What a DUF424 family protein asks of an antibody

The target is a DUF424 family protein from the DPANN group of archaea, and the chain used here may be only one domain of it. The binder is an antibody Fv: a heavy chain variable domain (HC) and a light chain variable domain (LC). Every structure here is a computed model, and each verdict on binding comes from judging the interface in such a model, not from a measurement. Residues are numbered sequentially along each chain.

Target sequence: MVAVADKELIGKKFKFRNTDFFVNPRFYKGRSASEKEIIVLLKSAVSMNLVGAKSVACGKSSGAISDENILMISKKVPHAQAIVMQI

Starting design: VH: EVKLEESGGGLVQPGGSMKLSCAASGFEFRLYPIDWVRQSPEKGLEWVAEIDSASLKYAIHYAESVKGRFTVSRDDSKSSVYLQMNSLRAEDTGIYYCSGSYGEYWGQGTLVTVSA VL: QVVLTQSPGIMSASPGEKVTITCSASSSVNSIYWFQQKPGTSPKLWIYSTDELDSGVPARFRGSGSGTSYSLTISRMEAEDAATYYCQQNAYYPYTFGGGTKLEIK

In silico complex, binder last:
């Protein structure tokens, strides 16, 4: 599992319909990385969980994320998840 | 620039049918739910229907007052949403708006008048 | 369904006056959206997720609240703030709006 969040979103809570989405620091906590570095990591990932415009854009650039994987949890914040099947 | 443009409103008799269209441009339409909201002097703002994005399998919800009479649909390739209205009643009269990005964007509205 | 009751229905305020508009929900919701509407125009998103100002909304506006009690506050009334304000809940279907508060400038 590769979990990536835009830095400014870590620890924030978004109210989406009747639920709350928490950008959990324990789940997304890790080192800062460039977009290029993140795309490389995602191309080899078995699964991913991405929060924020920059993180989701990296997922799209890796080829693993399409529109059906993207849920807008607020007007500005996408959330995307994918599992990459190996042959 | 973001644009939502409703069309298809007009005068119709009770029991009649009408189809509204909403064309969108300038934002990632396909990623957001799209809502129909109507407004009248008597009832103010009233939510009518919502159609979700592909990520939620295009799920549809209706206000109870229109369930069974109205059908919402979307065509992401044309960035358009439609509202088919059947068995129209006087209380369906109002300005109909489409709204995107969780209320961030609204069209100018199209007037629907249901009168004998 | 969740009924939203706005108070007052109409009010006037002088320039520089603090204005508070309330929105009361018949059952708990997780947030309230606020819309501004001027005559002859479509509603505009003003405050989302209870306390987040939409782009271009002046900093004198503030949203607050939780549970069943929410408010929109203008720290200092300006002439351009005269409008009708609607609250909306989108936690539970059917989504519902308040009846609106017409804010006039004295």
């Amino acid at each position: 599992m590769v979990a990536v969040a835009d830095k400014e979103l870590i620890g924030k809570k978004f109210k989406f319909r009747n639920t709350d989405f928490f950008v959990n620091p324990r789940f997304y906590k890790g080192r800062s990385a460039s977009e290029k570095e993140i795309i490389v990591l995602l191309k080899s990932a078995v699964s991913m969980n991405l929060v924020g415009a920059k993180s989701v854009a990296c997922g799209k650039s890796s080829g693993a994320i399409s529109d059906e994987n993207i849920l807008m949890i607020s007007k500005k914040v996408p959330h995307a998840q994918a599992i990459v099947m190996q042959i | 620039e973001v644009k939502l443009e409703e069309s298809g409103g007009g005068l119709v008799q009770p029991g009649g049918s009408m189809k509204l269209s909403c064309a969108a441009s300038g934002f990632e339409f396909r990623l957001y739910p799209i809502d129909w909201v109507r407004q009248s002097p008597e009832k103010g703002l009233e939510w009518v229907a919502e159609i979700d994005s592909a990520s939620l399998k295009y799920a549809i919800h209706y206000a109870e007052s229109v369930k069974g009479r109205f059908t919402v649909s979307r065509d992401d390739s044309k960035s358009s949403v439609y509202l088919q209205m059947n068995s129209l009643r006087a209380e369906d009269t109002g300005i109909y708006y489409c709204s995107g990005s969780y209320g961030e964007y609204w069209g100018q509205g199209t007037l629907v008048t249901v009168s004998a | 369904q969740v009924v939203l009751t706005q108070s007052p229905g109409i009010m006037s305020a002088s320039p520089g006056e603090k204005v508070t508009i309330t929105c009361s929900a018949s059952s708990s919701v997780n947030s309230i959206y606020w819309f501004q509407q001027k005559p002859g125009t479509s509603p505009k998103l003003w405050i989302y997720s209870t306390d987040e100002l939409d782009s271009g909304v002046p900093a004198r506006f503030r949203g607050s609240g939780s549970g069943t009690s929410y408010s929109l506050t203008i720290s200092r009334m300006e002439a351009e703030d005269a409008a009708t304000y609607y609250c909306q809940q989108n936690a539970y279907y059917p989504y519902t709006f308040g009846g609106g508060t017409k804010l006039e400038i004295k």

The site on the target combines two neighbouring strand regions, Lys15 to Asp20 and Ile70 to Ser74, with loop residue Lys75 and a helical patch containing Lys60, Asp67, Glu68 and Asn69. It offers positive charge at Arg17 and Lys75, negative charge at Asp67 and Glu68, and a greasy strip at Ile70, Leu71 and Met72.

The starting HC covers the greasy strip with Leu31, Tyr32, Leu56 and Tyr102. Its Arg30 pairs with the target's Asp67, its Glu50 and Asp52 with Arg17, and its Glu104 with Lys75. The LC lies along Lys15 to Thr19, mainly through Asn30 and the loop from Ala91 to Tyr95, while LC Asp54 also pairs with Lys75. This design is the first baseline.

Trial 1 makes the replacement HC Ser101Tyr, in the third HC binding loop (CDR-H3). Ser101 sits at the edge of the interface, with only slight contact to the target's Lys75. The variant ranks far lower, and the baseline stays. The model gives the new tyrosine no clear placement. Its much greater size is a plausible reason, since serine needs very little room here.

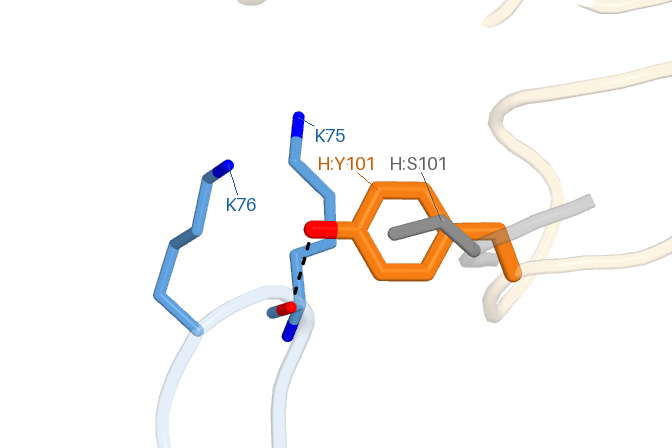
HC Ser101Tyr near the target's Lys75 and Lys76, with the old side chain in gray, the new one in orange and the target's residues in blue. Here and below, any dashes link polar atoms that lie close in one sampled model; some don't hold up in repeat predictions, and the text doesn't count them.

Trial 2 turns to the first LC loop (CDR-L1) with LC Asn30His. The asparagine's backbone hydrogen-bonds to the target's Lys15, and its side chain hydrogen-bonds to the backbone of Arg17 and Thr19. With histidine, the design is predicted to bind far worse and is set aside. The histidine has no settled position in the model. Probably its ring cannot reproduce the bonds made by the small amide of asparagine.

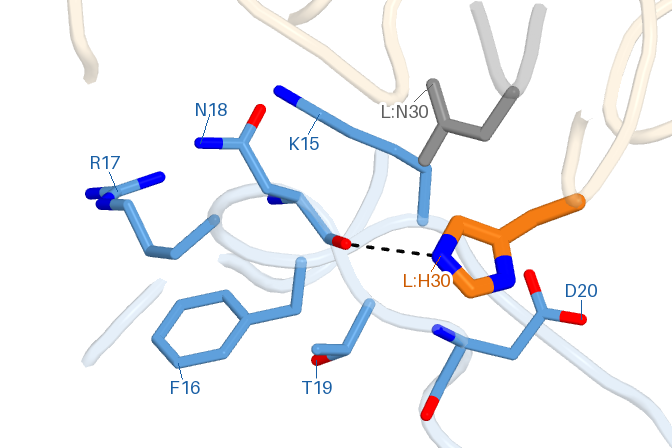
LC Asn30His beside the target's strand and loop residues from Lys15 to Asp20.

Trial 3 pairs HC Ser55Ala with LC Ala91Ser. Ser55, in the second HC loop (CDR-H2), hydrogen-bonds through its side chain to the backbone of the target's Ile70. Ala91, in the third LC loop (CDR-L3), shares a backbone-to-backbone hydrogen bond with the target's Asn18 and rests against it. The pair ranks higher and becomes the baseline. HC Ala55 now packs against Leu71, while LC Ser91 makes only slight contact with Arg17 and Asn18. Nearby, LC Asn30 loses its backbone bond to Lys15 but gains packing on Asn18 and a hydrogen bond to Asp20. That gain may explain the result, though the trial cannot say which replacement matters.

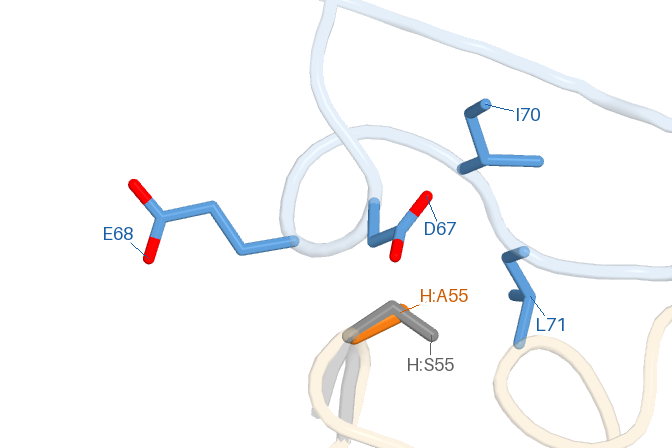
HC Ser55Ala facing the target's Asp67, Glu68, Ile70 and Leu71.

Trial 4 makes a single replacement in the first HC loop (CDR-H1), Tyr32Phe, which removes one hydroxyl group. Tyr32 packs on the target's Met72 and Lys75, and its side chain hydrogen-bonds to the backbone of Lys75. The phenylalanine version is a better predicted binder, so it is the new baseline. Phe32 keeps the packing on both residues and gives up only the hydrogen bond. The likely reading is that the aromatic face matters more than the hydroxyl beside greasy Met72.

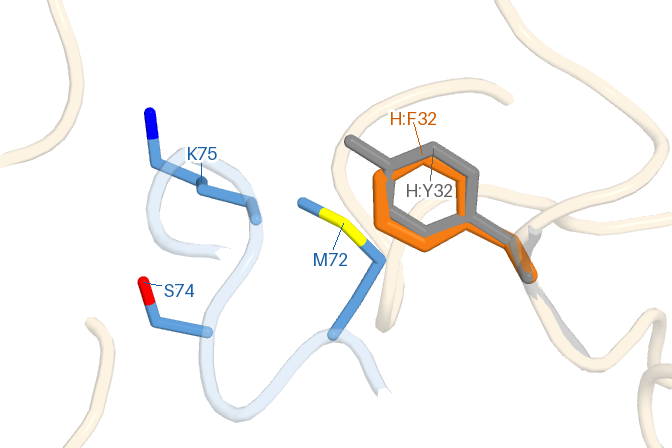
HC Tyr32Phe over the target's Met72, Ser74 and Lys75.

Trial 5 combines HC Phe32Ser with LC Asn30Tyr. Phe32 supplies the packing just described. LC Asn30 now packs on the target's Lys15 and Asn18, and its side chain hydrogen-bonds to Asp20 and to the backbone of Arg17 and Thr19. This double variant ranks far lower, and the baseline is unchanged. Neither new residue is clearly placed. Serine has no ring to cover Met72, and tyrosine lacks the amide, so either loss could contribute; the two are not separated here.

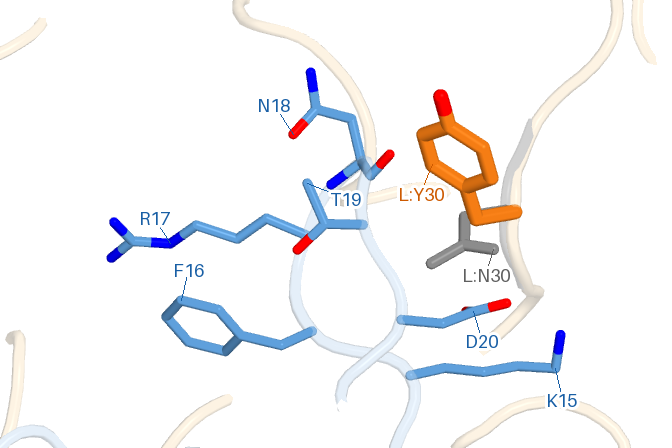
LC Asn30Tyr laid onto the earlier design's pose, with the target's Lys15 to Asp20.

Trial 6 changes two neighbours in CDR-L3, LC Asn90Arg and LC Tyr92Phe. Asn90 has slight contact with the target's Arg17, and Tyr92 packs on Asn18. Together they give a far poorer predicted binder, which is not kept. Phe92 still packs on Asn18, and Arg90 still only grazes Arg17. LC Ser91 and LC Tyr93 pick up hydrogen bonds to Asn18 and Arg17, but LC Asn30 loses its bond to Asp20. One suspect is the new positive charge of Arg90 so close to Arg17, although the effect of Phe92 is not isolated.

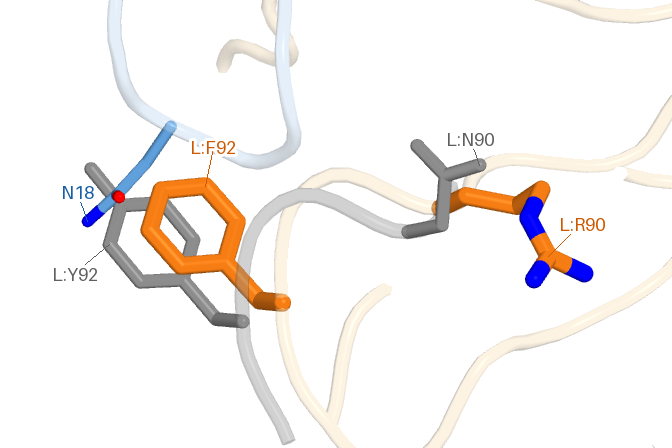
LC Asn90Arg and LC Tyr92Phe near the target's Asn18.

Trial 7 returns to CDR-L1 with LC Asn30Pro and LC Ser31Gln. Asn30 has the packing and hydrogen bonds listed in trial 5, and Ser31 packs on the target's Lys15. The variant is predicted to bind far worse, leaving the baseline as it was. Gln31 still packs on Lys15, but Pro30 keeps only a backbone hydrogen bond to that residue. Proline has no polar side chain with which to replace the lost bonds, which probably counts heavily, though Gln31 may share the blame.

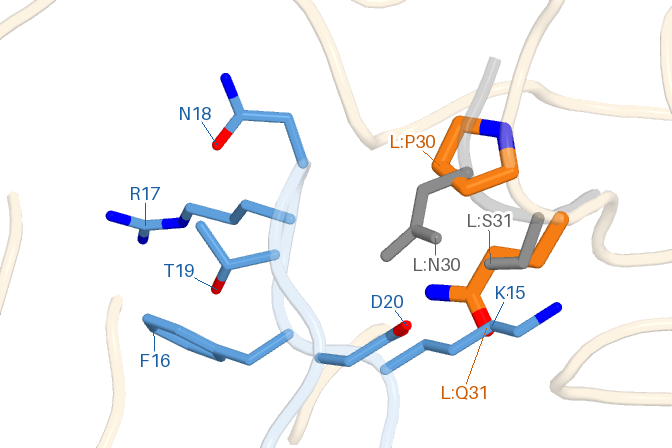
LC Asn30Pro and LC Ser31Gln along the target's Lys15 to Asp20.

Trial 8 joins LC Ser49Asn, in the second LC loop (CDR-L2), to LC Tyr95Pro in CDR-L3. Ser49 is only loosely near the target's Lys15, whereas Tyr95 hydrogen-bonds to Arg17. Again the ranking falls far below the baseline, which stands. Neither new side chain has a clear position. Proline cannot offer the hydroxyl of tyrosine, a likely part of the loss, but the share due to Asn49 is unknown.

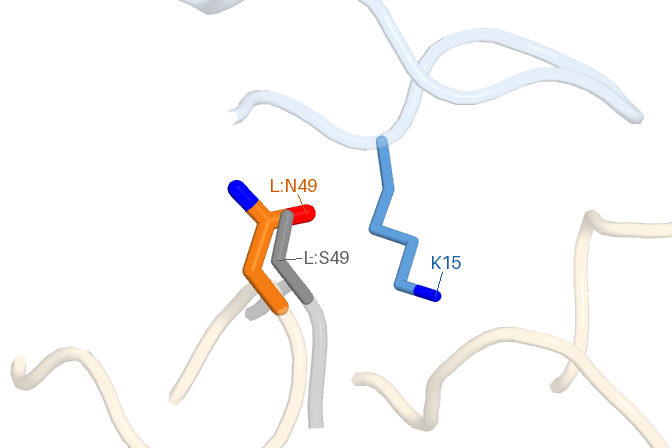
LC Ser49Asn close to the target's Lys15.

Trial 9 tests HC Asp52Gln alone, in CDR-H2. Asp52 forms a salt bridge with the target's Arg17. The glutamine variant ranks lower, a plain drop rather than a large one, and is not carried forward. Gln52 makes only slight contact with Arg17, while LC Tyr95 gains some packing there. The simplest inference is charge: glutamine is neutral and cannot form the salt bridge.

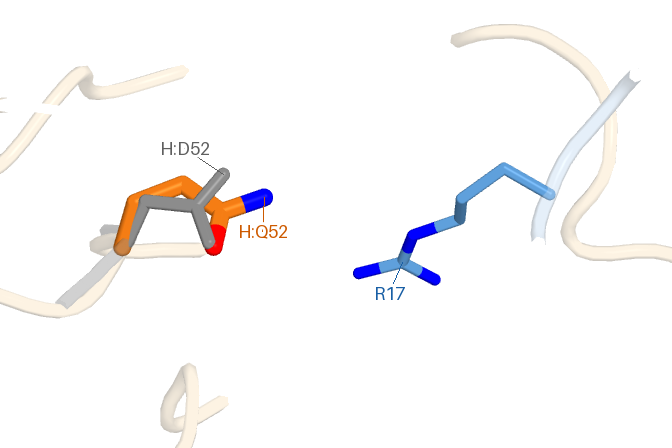
HC Asp52Gln opposite the target's Arg17.

Trial 10 makes three LC replacements, Ser31Arg/Ser91Ala/Tyr92His. Ser31 packs on the target's Lys15, Ser91 hydrogen-bonds through its side chain to the backbone of Arg17 and packs on Asn18, and Tyr92 also packs on Asn18. The triple variant is a far poorer predicted binder, so the baseline holds. Arg31 reaches Lys15 and Arg17 and bonds to the backbone of Arg17, His92 still packs on Asn18, and Ala91 has only slight contact. Meanwhile LC Asn30 loses its packing on Lys15 and Asn18. Arg31 adds positive charge beside two positive residues, a plausible cost, but no single replacement can be blamed.

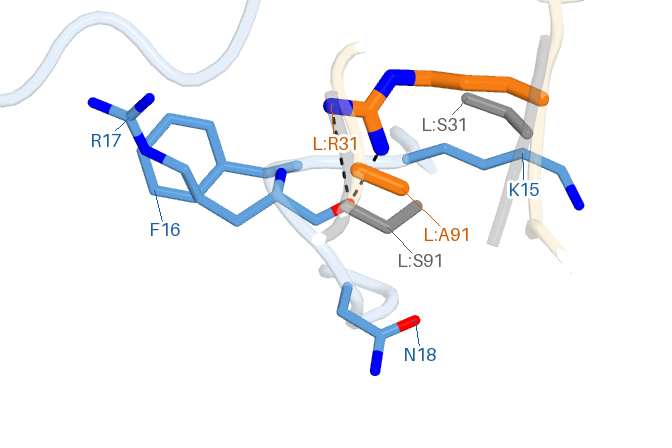
LC Ser31Arg and LC Ser91Ala beside the target's Lys15, Phe16, Arg17 and Asn18.

Trial 11 makes LC Asn30Tyr on its own, against the same asparagine contacts as in trial 5. It is predicted to bind far worse, and the baseline remains. Tyrosine has no clear placement here either. By itself, then, this replacement is enough for a large loss, probably because a bulky ring cannot stand in for the compact amide. How much Phe32Ser added in trial 5 stays unknown.

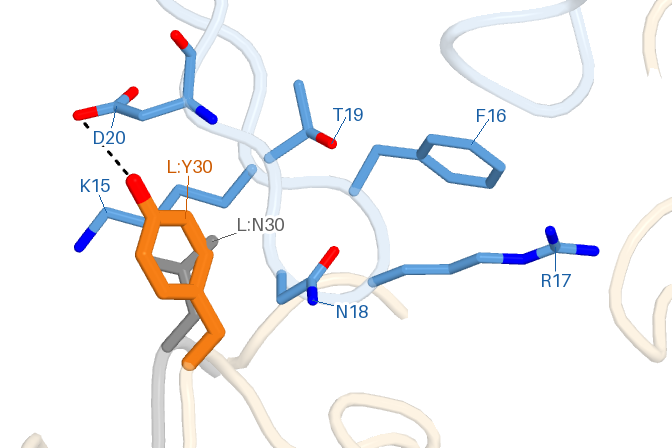
LC Asn30Tyr, tried alone, with the target's Lys15 to Asp20.

Trial 12 is LC Ser91Leu. Ser91 hydrogen-bonds to the backbone of the target's Arg17 and packs on Asn18. The leucine variant ranks far lower and is dropped. Leucine is not confidently positioned. It is larger than serine and has no polar group, so it probably fits this close, polar spot poorly.

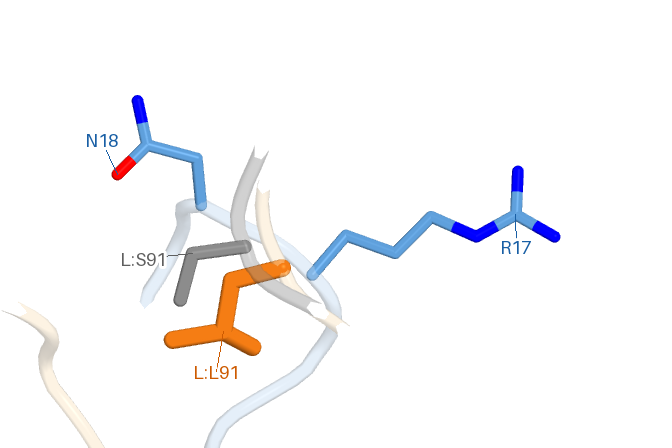
LC Ser91Leu near the target's Arg17 and Asn18.

Trial 13 brings together HC Tyr102Ile, LC Asn90Asp and LC Ser91Gln. HC Tyr102 packs on the target's Phe16, Met72 and Ser74, and its side chain hydrogen-bonds to the backbone of Met72. LC Asn90 and LC Ser91 sit by Arg17 as before. The result is a far poorer predicted binder, and the baseline does not move. None of the three new residues is clearly placed. Isoleucine has neither the ring nor the hydroxyl of Tyr102, a likely contributor, but the three effects cannot be told apart.

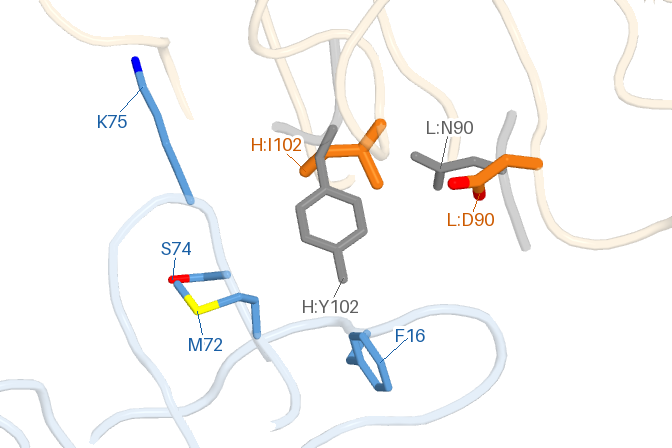
HC Tyr102Ile and LC Asn90Asp with the target's Phe16, Met72, Ser74 and Lys75.

Trial 14 makes LC Asn30Asp, a swap of nearly equal size that trades a neutral amide for a negative charge. The asparagine's contacts are those of the baseline, including the hydrogen bond to the target's Asp20. This variant too is predicted to bind far worse, and it is rejected. The aspartate has no clear position. Repulsion from Asp20 is a reasonable inference, along with loss of the amide.

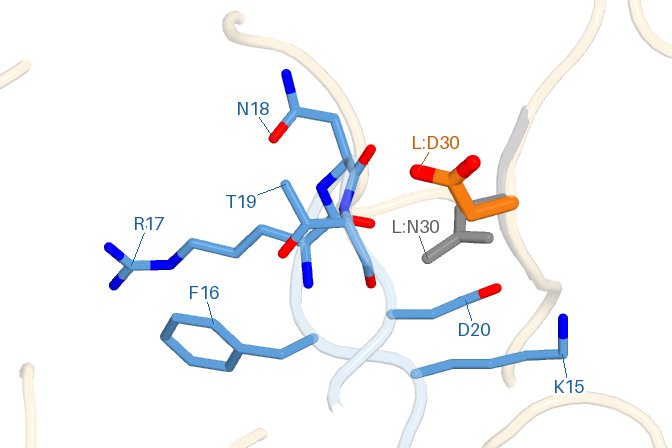
LC Asn30Asp laid onto the earlier design's pose, with the target's Lys15 to Asp20.

Trial 15 changes three CDR-H2 residues, HC Asp52Glu/Ala54Lys/Ala55Arg. Asp52 holds the salt bridge to the target's Arg17, Ala54 packs on Glu68, and Ala55 packs on Leu71. The triple variant ranks higher and becomes the baseline. Glu52 keeps the salt bridge, Lys54 still packs on Glu68, and Arg55 spreads over Glu68, Asn69, Ile70 and Leu71. Longer, positively charged side chains beside acidic Glu68 probably help, though the three contributions are not separated.

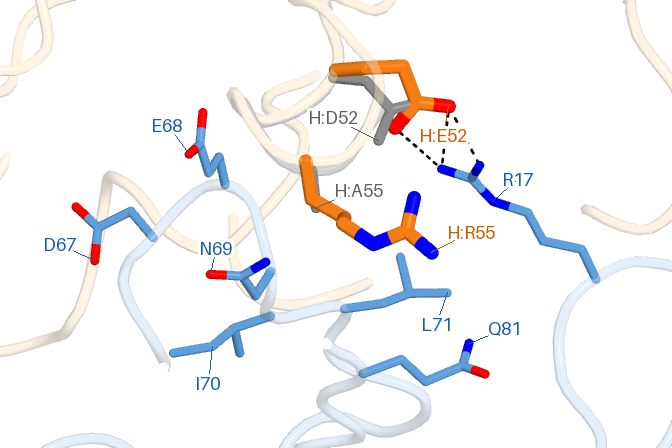
HC Asp52Glu and HC Ala55Arg with the target's Arg17, Asp67, Glu68, Asn69, Ile70, Leu71 and Gln81.

The design from trial 15 is the overall best, and it ranks far higher than the starting design. It carries HC Phe32, Glu52, Lys54 and Arg55, and LC Ser91.

Final design: VH: EVKLEESGGGLVQPGGSMKLSCAASGFEFRLFPIDWVRQSPEKGLEWVAEIESKRLKYAIHYAESVKGRFTVSRDDSKSSVYLQMNSLRAEDTGIYYCSGSYGEYWGQGTLVTVSA VL: QVVLTQSPGIMSASPGEKVTITCSASSSVNSIYWFQQKPGTSPKLWIYSTDELDSGVPARFRGSGSGTSYSLTISRMEAEDAATYYCQQNSYYPYTFGGGTKLEIK

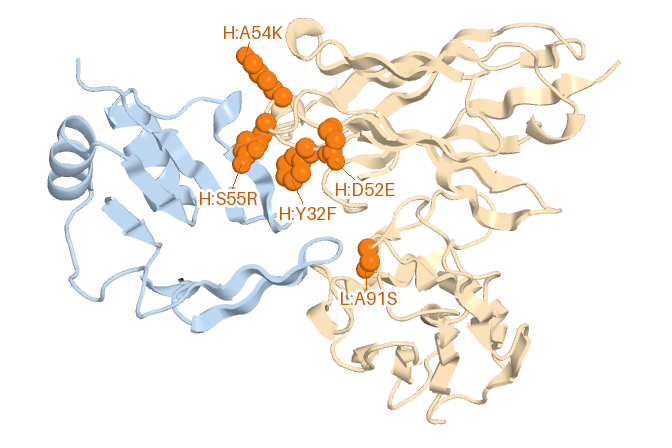
The whole final complex, with the target in pale blue, the binder in pale orange and the side chains that differ from the start as orange spheres.

What does this target want from a binder? The predictions most clearly favor asparagine at LC 30, where its small amide bonds with the strand and loop around Arg17. Histidine, tyrosine and aspartate each cost a great deal alone, and proline fares no better in company. At LC 91 they favor a small residue: serine sits in the best design, and leucine alone is a large setback.

On the HC, the predictions favor a negative charge at position 52 to meet Arg17, with aspartate and glutamate both able to pair and neutral glutamine worse. At position 32 they favor an aromatic ring over Met72 and Lys75, with phenylalanine ahead of tyrosine. Long, positive side chains at 54 and 55 look favorable beside Glu68, but only as part of a joint change. Keeping HC Tyr102 and LC Tyr95 seems prudent, though each was replaced only alongside other residues.

What to avoid is bulk at HC 101 and, more tentatively, added positive charge on the LC near Lys15 and Arg17.